# Fitting an antibody Fv to the aromatic face of EsiB

An exposed aromatic patch poses a double problem: a binder must cover the rings while accommodating the polar groups around them. Here that patch lay on the helices of secretory immunoglobulin A-binding protein EsiB from Acidithiobacillus thiooxidans, whose sequence below may represent a single domain.

Target: MNKLVKWAHAGDPAAENALGVHYFYGRGIPKNQQKADIWFRKSAESGNANGAFHLAFAYNFGEGVPTNTHKAVYWWQQSAKDRKK

Starting Fv: VH: EVQLQESGPSLVKPSQTLSLTCSVTGDSVSDHPWSWIRKFPGNKLEYMGYINSNGNTNYHPSLKSRISITRDTSKNQYYLQLNSVTTEDTATYYCARILESYWGQGTSVTVSS VL: DIVLTQSPATLSVTPGDSVSLSCRASQSVINQLHWYQQKSHESPRLLIKYATQSMSGIPSRFSGSGSGTDFTLSINSVETEDFGMYFCQQIFTNNMTFGGGTKLEIK

Backbone model:
Amino acid sequence: MNKLVKWAHAGDPAAENALGVHYFYGRGIPKNQQKADIWFRKSAESGNANGAFHLAFAYNFGEGVPTNTHKAVYWWQQSAKDRKK
Amino acid sequence: EVQLQESGPSLVKPSQTLSLTCSVTGDSVSDHPWSWIRKFPGNKLEYMGYINSNGNTNYHPSLKSRISITRDTSKNQYYLQLNSVTTEDTATYYCARILESYWGQGTSVTVSS
Amino acid sequence: DIVLTQSPATLSVTPGDSVSLSCRASQSVINQLHWYQQKSHESPRLLIKYATQSMSGIPSRFSGSGSGTDFTLSINSVETEDFGMYFCQQIFTNNMTFGGGTKLEIK
Repeated sequence: MNKLVKWAHAGDPAAENALGVHYFYGRGIPKNQQKADIWFRKSAESGNANGAFHLAFAYNFGEGVPTNTHKAVYWWQQSAKDRKK
Repeated sequence: EVQLQESGPSLVKPSQTLSLTCSVTGDSVSDHPWSWIRKFPGNKLEYMGYINSNGNTNYHPSLKSRISITRDTSKNQYYLQLNSVTTEDTATYYCARILESYWGQGTSVTVSS
Repeated sequence: DIVLTQSPATLSVTPGDSVSLSCRASQSVINQLHWYQQKSHESPRLLIKYATQSMSGIPSRFSGSGSGTDFTLSINSVETEDFGMYFCQQIFTNNMTFGGGTKLEIK
């Protein structure tokens, strides 16, 4: 947990996504979907496909952010580019 | 292990309201979006809508005037209410957890006088 | 709504045949397409997620391919247990539509 937080704050995209997952479900920290989405965005903007998937999911279903189908589609598309990104 | 089970009447008269319950075990209804899907005679599937982990809903446009999806987090259940039913609402109704492919067994509902 | 058109509507085969089922979307859904099997009196069973990713426990004779608008479910050497309905579903939008289905039946 402490190592994960350090790596995420250092900008590691996989750690950012994993920290987002911990916030989303409340695993080892209190559940907070808004914080989860912040970490998913950092991961997605760094090209991590899992982060982009989770961010798209959040926009598609209004989980921690208001529903936004245009942003959901955008991040689904980024998630699908997991080759070489 | 996540399990979903539909319950409710098997016969509903036209113009009445169809009310179904989905009982969830192995997961919390407050943690995921939860859906209702139905299968018509002739093997046509229709996605009816969902309720998300915050209690907000999204409905198929053709049903929007008649459908309500609600939940009771203390009972770990969510519900379908479909108003003003006709014989065209005769179908097998499924509750499901979106994207992870957890489906109930389905419940057959006939709308007939 | 994104319309998914499945073809053929019915496919009659002998066990051991290899078959391909088509799903065509009215607009690109990238890889946001799932394939389901549904046998009589059962719930749908997810076979393939995201166009190509087999679910755990699905026999290797099932495979998915395609992206964009054209998708294929392939079954190599059909077994008697494979007969039933097959549906595609797009998850690209939150109004998640299904195809009309393909019935796989014994010849």

Every structure was predicted, and every binding outcome was computed from those structures rather than measured. Numbering is sequential along each chain, and antibody residues are marked VH or VL.

In the starting design, VH P33, Y50 and I98 and VL M96 surrounded target F61, while VH P33 and L99 met target F57. VH H32 lay against target Y25, and VL Y50, Q32, F92 and I30 against target F53, W76, V73 and Q77, respectively. VH S30, N52, S53 and N54 and VL N94 supplied hydrogen bonds. Each mutant was built on, and compared with, the best design so far: the incumbent.

## VH Y50→S + VL N94→K

With VH Y50→S + VL N94→K, computed binding went down. The tyrosine had rested on target F61, and the asparagine had hydrogen-bonded to the backbone of target N60. The mutant could not be placed reliably. Serine may have left F61 poorly covered, but neither mutation was tested alone.

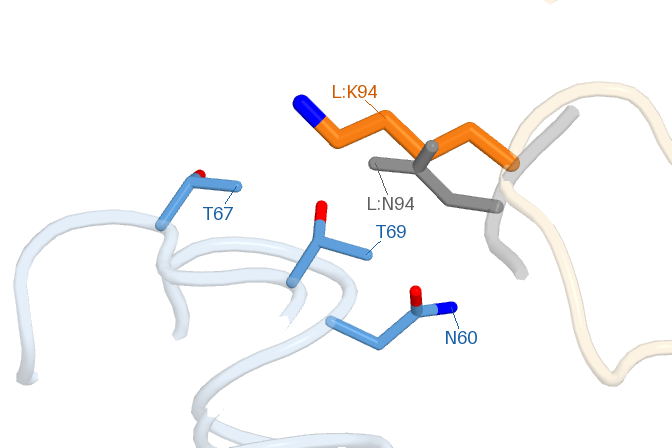
VL N94→K is shown near target N60, T67 and T69, with the old side chain gray, the new one orange and target residues blue. Each close-up shows one of several predicted models, with close polar atoms joined by dashes; the text goes by what most predictions agree on, which may be fewer bonds.

## VH D31→W + VH S53→L + VH N54→S

The modelled interaction got weaker with VH D31→W + S53→L + N54→S. VH D31 had only grazed target F24 and K31, whereas VH S53 had hydrogen-bonded to target Q33 and E63, and VH N54 to Q33. No dependable arrangement emerged. Leucine lacks serine's hydroxyl, a plausible cost, though the bulky tryptophan could also have interfered.

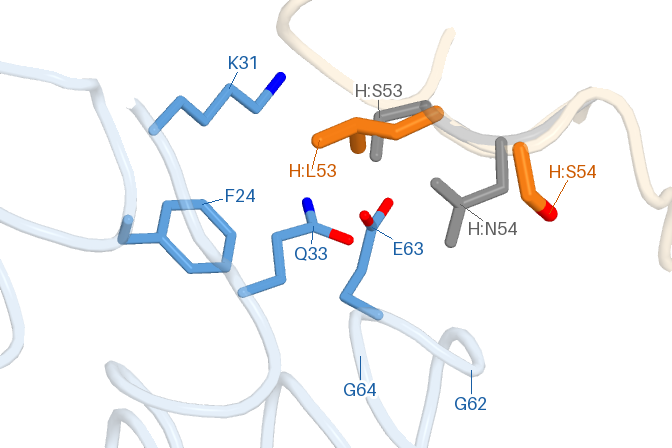
VH S53→L + N54→S is overlaid on the earlier pose near target K31, Q33 and E63.

## VH Y50→G + VL Y50→F

The VH Y50→G + VL Y50→F mutant was less likely to bind, by the model. The tyrosines had covered target F61 and F53, respectively, and the new contacts were uncertain. Glycine removes a whole side chain and phenylalanine only a hydroxyl, making the VH mutation the likelier cause.

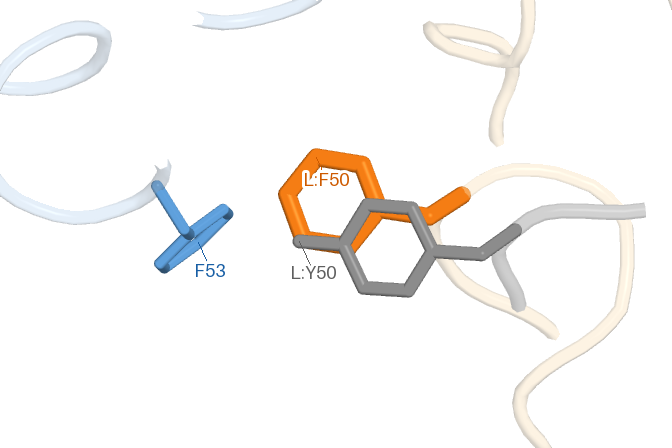
VL Y50→F is shown beside target F53.

## VL Q32→M

VL Q32→M made the modelled interaction far stronger and was carried forward. Both side chains at this CDR-L1 position lay against target W76, but methionine's flexible, nonpolar thioether probably suited the indole better than an amide did. Other contacts appeared too: VL I30 reached target W76, and VH I98 reached target F57.

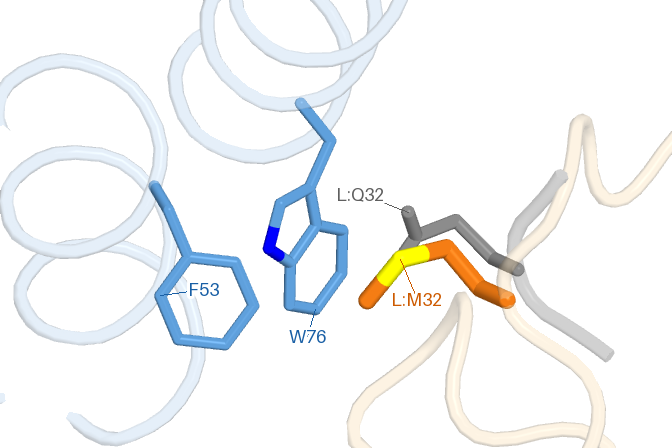
VL Q32→M is shown with target F53 and W76.

## VH Y50→V + VL I91→V

Computed binding fell sharply with VH Y50→V + VL I91→V. In the incumbent, the tyrosine covered target F61 and hydrogen-bonded to the backbone of target N60, while VL I91 merely brushed target W76. The mutant's placement was unresolved, but valine has no hydroxyl and was probably too short to replace the ring.

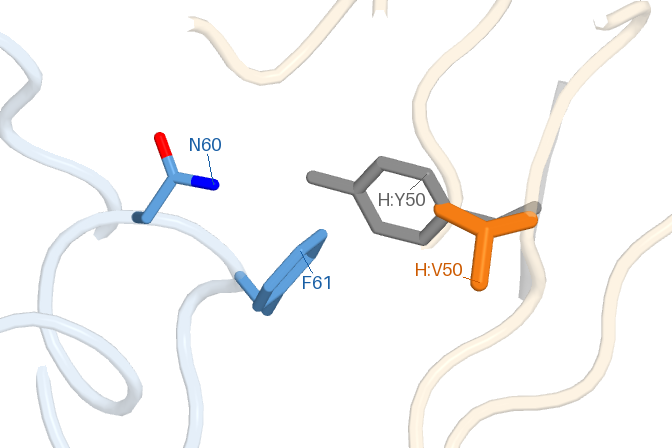
VH Y50→V is overlaid on the earlier pose beside target N60 and F61.

## VL I91→V + VL F92→L

Computed binding went up with VL I91→V + F92→L, and this mutant became the incumbent. Within CDR-L3, valine made no persistent target contact, and leucine took over phenylalanine's contact with target V73. VL I30 lost its packing against target W76. These contacts did not explain the gain, which belonged to the pair.

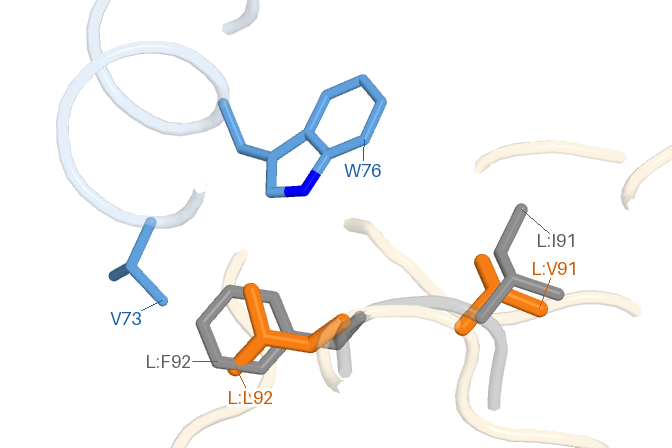
VL I91→V + F92→L is shown near target V73 and W76.

## VH H32→D + VH L99→D

By the model, VH H32→D + L99→D was far less likely to bind. The histidine had lain against target Y25, and the CDR-H3 leucine against target F57 and F61. No trustworthy complex was predicted. Burying carboxylates against these rings would probably strip them of water without offering a compensating charge.

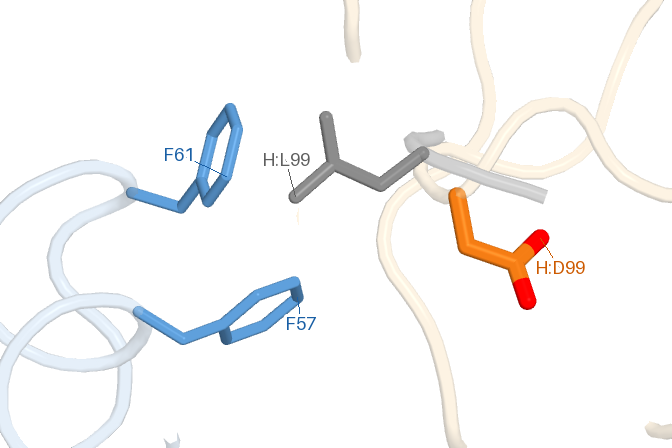
VH L99→D is overlaid on the earlier pose beside target F57 and F61.

## VH N54→S

VH N54→S left computed binding about level, and the incumbent stayed. In CDR-H2, asparagine's hydrogen bond to target Q33 gave way to a glancing contact. That bond apparently contributed little, perhaps because water could replace it.

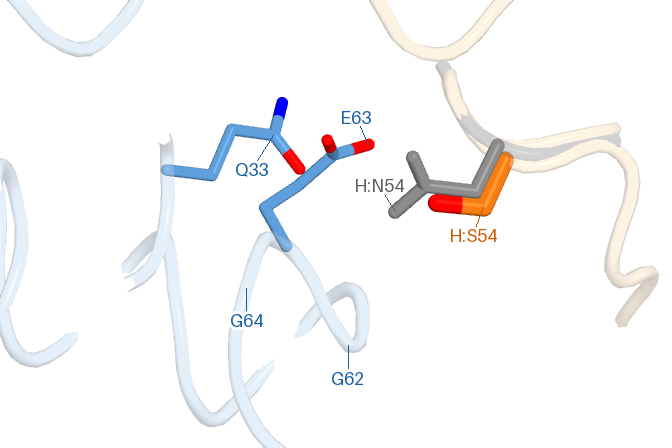
VH N54→S is shown with target Q33, G62, E63 and G64.

## VH N54→R

VH N54→R weakened the modelled interaction. Arginine lost the bond to target Q33 and only skimmed Q33, G62 and G64, although VL N94 gained a backbone hydrogen bond to target N60. Since serine had shed the Q33 bond without evident cost, arginine's bulk or charge was the likelier problem.

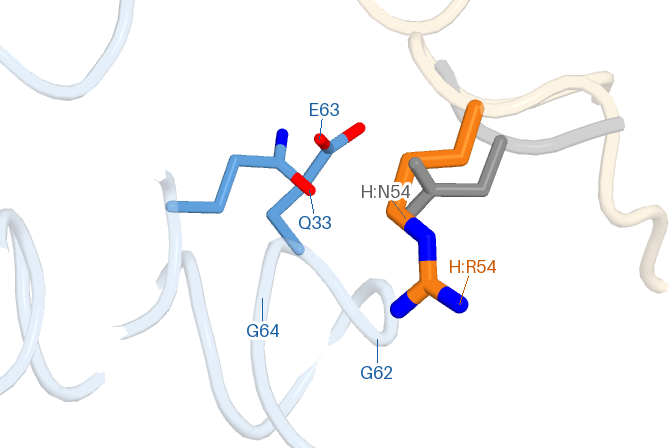
VH N54→R is shown near target Q33, G62, E63 and G64.

## VH Y50→W

The modelled interaction was essentially unchanged by VH Y50→W, so the incumbent kept tyrosine. Tryptophan covered target F61 in its place. Alongside the serine, glycine and valine mutants, this suggested a preference for a large ring, though each of those had carried a second mutation.

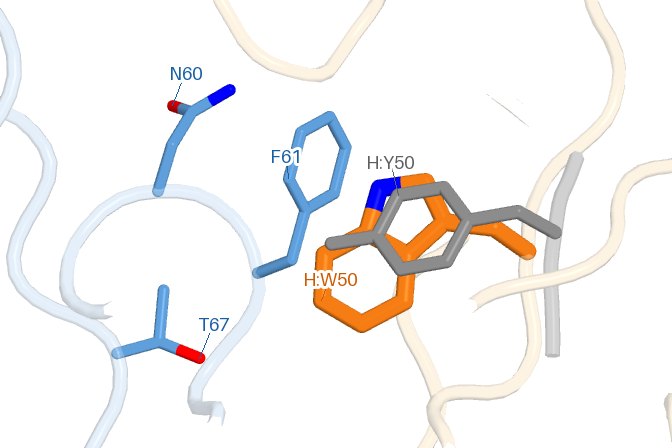
VH Y50→W is shown with target N60, F61 and T67.

## VH N52→D + VH I98→Q + VL I30→Y

With VH N52→D + VH I98→Q + VL I30→Y, the modelled interaction got much weaker. VH N52 had hydrogen-bonded to the backbone of target F61 and G62, VH I98 had contacted target F57 and F61, and VL I30 had met target Q77. The model found no convincing placement. Losing the amide donor, adding polarity beside the rings or crowding by tyrosine could each have contributed.

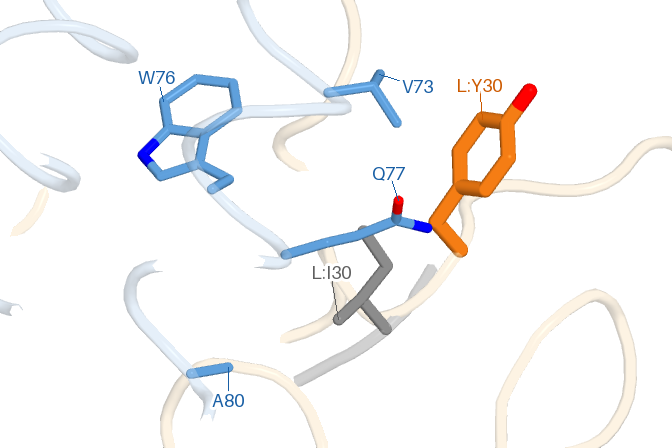
VL I30→Y is shown near target V73, W76, Q77 and A80.

## VH Y50→W + VL N94→K + VL M96→L

The VH Y50→W + VL N94→K + VL M96→L mutant was more likely to bind, by the model, and replaced the incumbent. Tryptophan and leucine both kept contact with target F61. Lysine bonded to target N60 through its own backbone, where asparagine had used its side chain, and VL I30 regained target W76. Tryptophan alone had been neutral, so the gain presumably needed at least one VL mutation, perhaps through a better joint fit around F61.

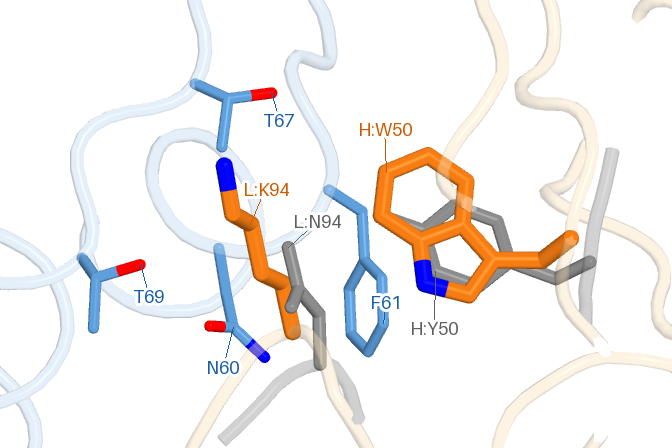
VH Y50→W + VL N94→K is shown with target N60, F61, T67 and T69.

## VH I98→T + VL V29→I

VH I98→T + VL V29→I lowered computed binding. The smaller, more polar threonine retained target F61 but lost F57. VL position 29 had no lasting target contact before or after, so the lost packing was the more direct explanation, although an effect on CDR-L1 shape remained possible.

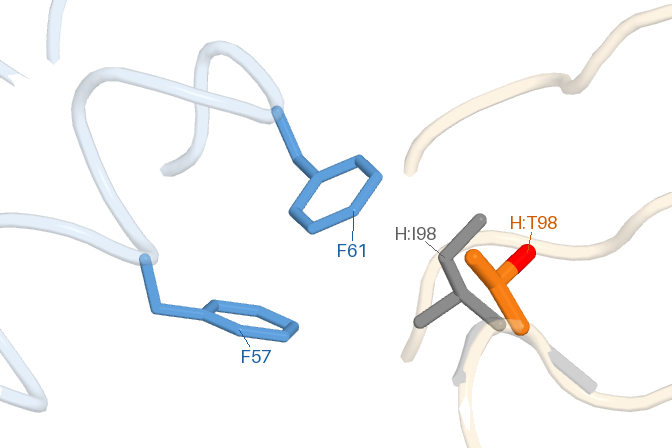
VH I98→T is shown beside target F57 and F61.

## VH N54→S

On the updated incumbent, VH N54→S again made no appreciable difference to computed binding and was not kept. The hydrogen bond to target Q33 once more became a faint contact, supporting the inference that it was dispensable.

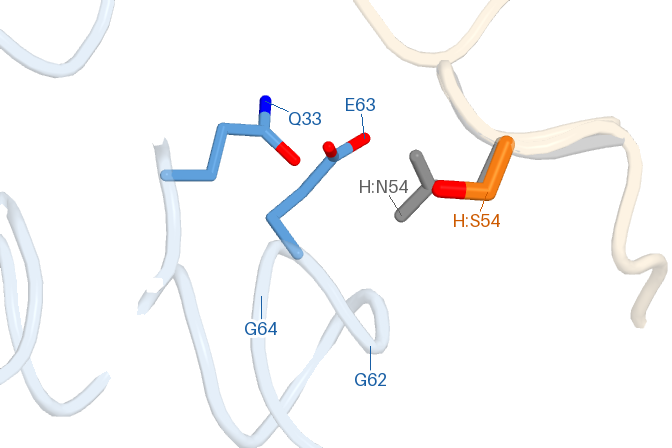
VH N54→S is shown beside target Q33, G62, E63 and G64.

## VH W50→Y + VH N56→R + VL K94→N

Computed binding went down with VH W50→Y + VH N56→R + VL K94→N. Tyrosine still met target F61, and neither residue at VH position 56 steadily touched the target. The restored asparagine kept the backbone bond to target N60, added a side-chain bond and pressed against N60 and F61. These richer contacts did not explain the decline, and the reversions could not be separated from the added arginine.

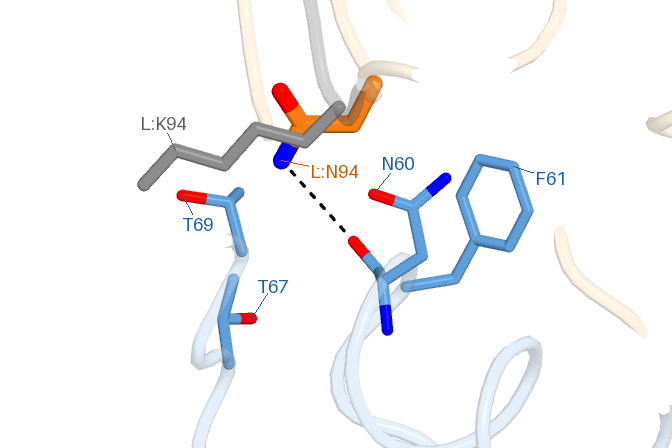
VL K94→N is shown with target N60, F61, T67 and T69.

## The resulting design and what the predictions favored

The best design carried VH Y50→W together with VL Q32→M + I91→V + F92→L + N94→K + M96→L. Its modelled interaction was far stronger than the starting design's, and its interface was predicted with confidence.

Final Fv: VH: EVQLQESGPSLVKPSQTLSLTCSVTGDSVSDHPWSWIRKFPGNKLEYMGWINSNGNTNYHPSLKSRISITRDTSKNQYYLQLNSVTTEDTATYYCARILESYWGQGTSVTVSS VL: DIVLTQSPATLSVTPGDSVSLSCRASQSVINMLHWYQQKSHESPRLLIKYATQSMSGIPSRFSGSGSGTDFTLSINSVETEDFGMYFCQQVLTKNLTFGGGTKLEIK

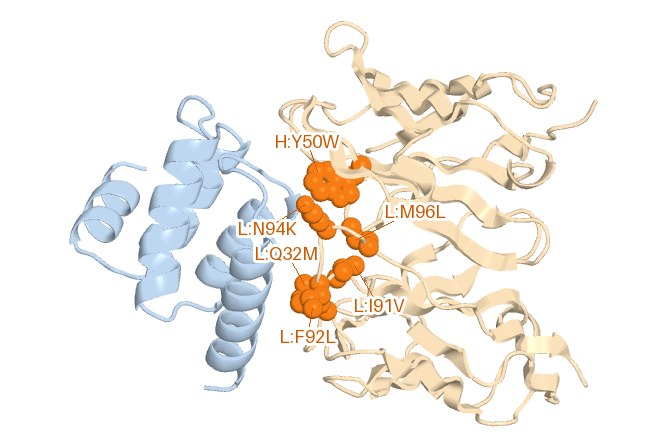
The final complex is shown with the target pale blue, the binder pale orange and side chains that differ from the start as orange spheres.

The predictions favored nonpolar cover for the target's rings. The clearest case was methionine at VL 32 against target W76. Around target F57 and F61, they favored a large aromatic at VH 50 and aliphatic side chains at VH 98, VH 99 and VL 96. VL V91 and L92 earned support as a pair, and VL K94 and L96 only together with VH W50.

At the polar edge, the favored designs kept VH N52 for the target's F61 and G62 backbone and VH S53 for target Q33 and E63. VH 54 accepted asparagine or serine, but arginine lowered computed binding. Evidence from combined mutations also argued against small residues at VH 50, polar ones at VH 98 and carboxylates at VH 32 and 99.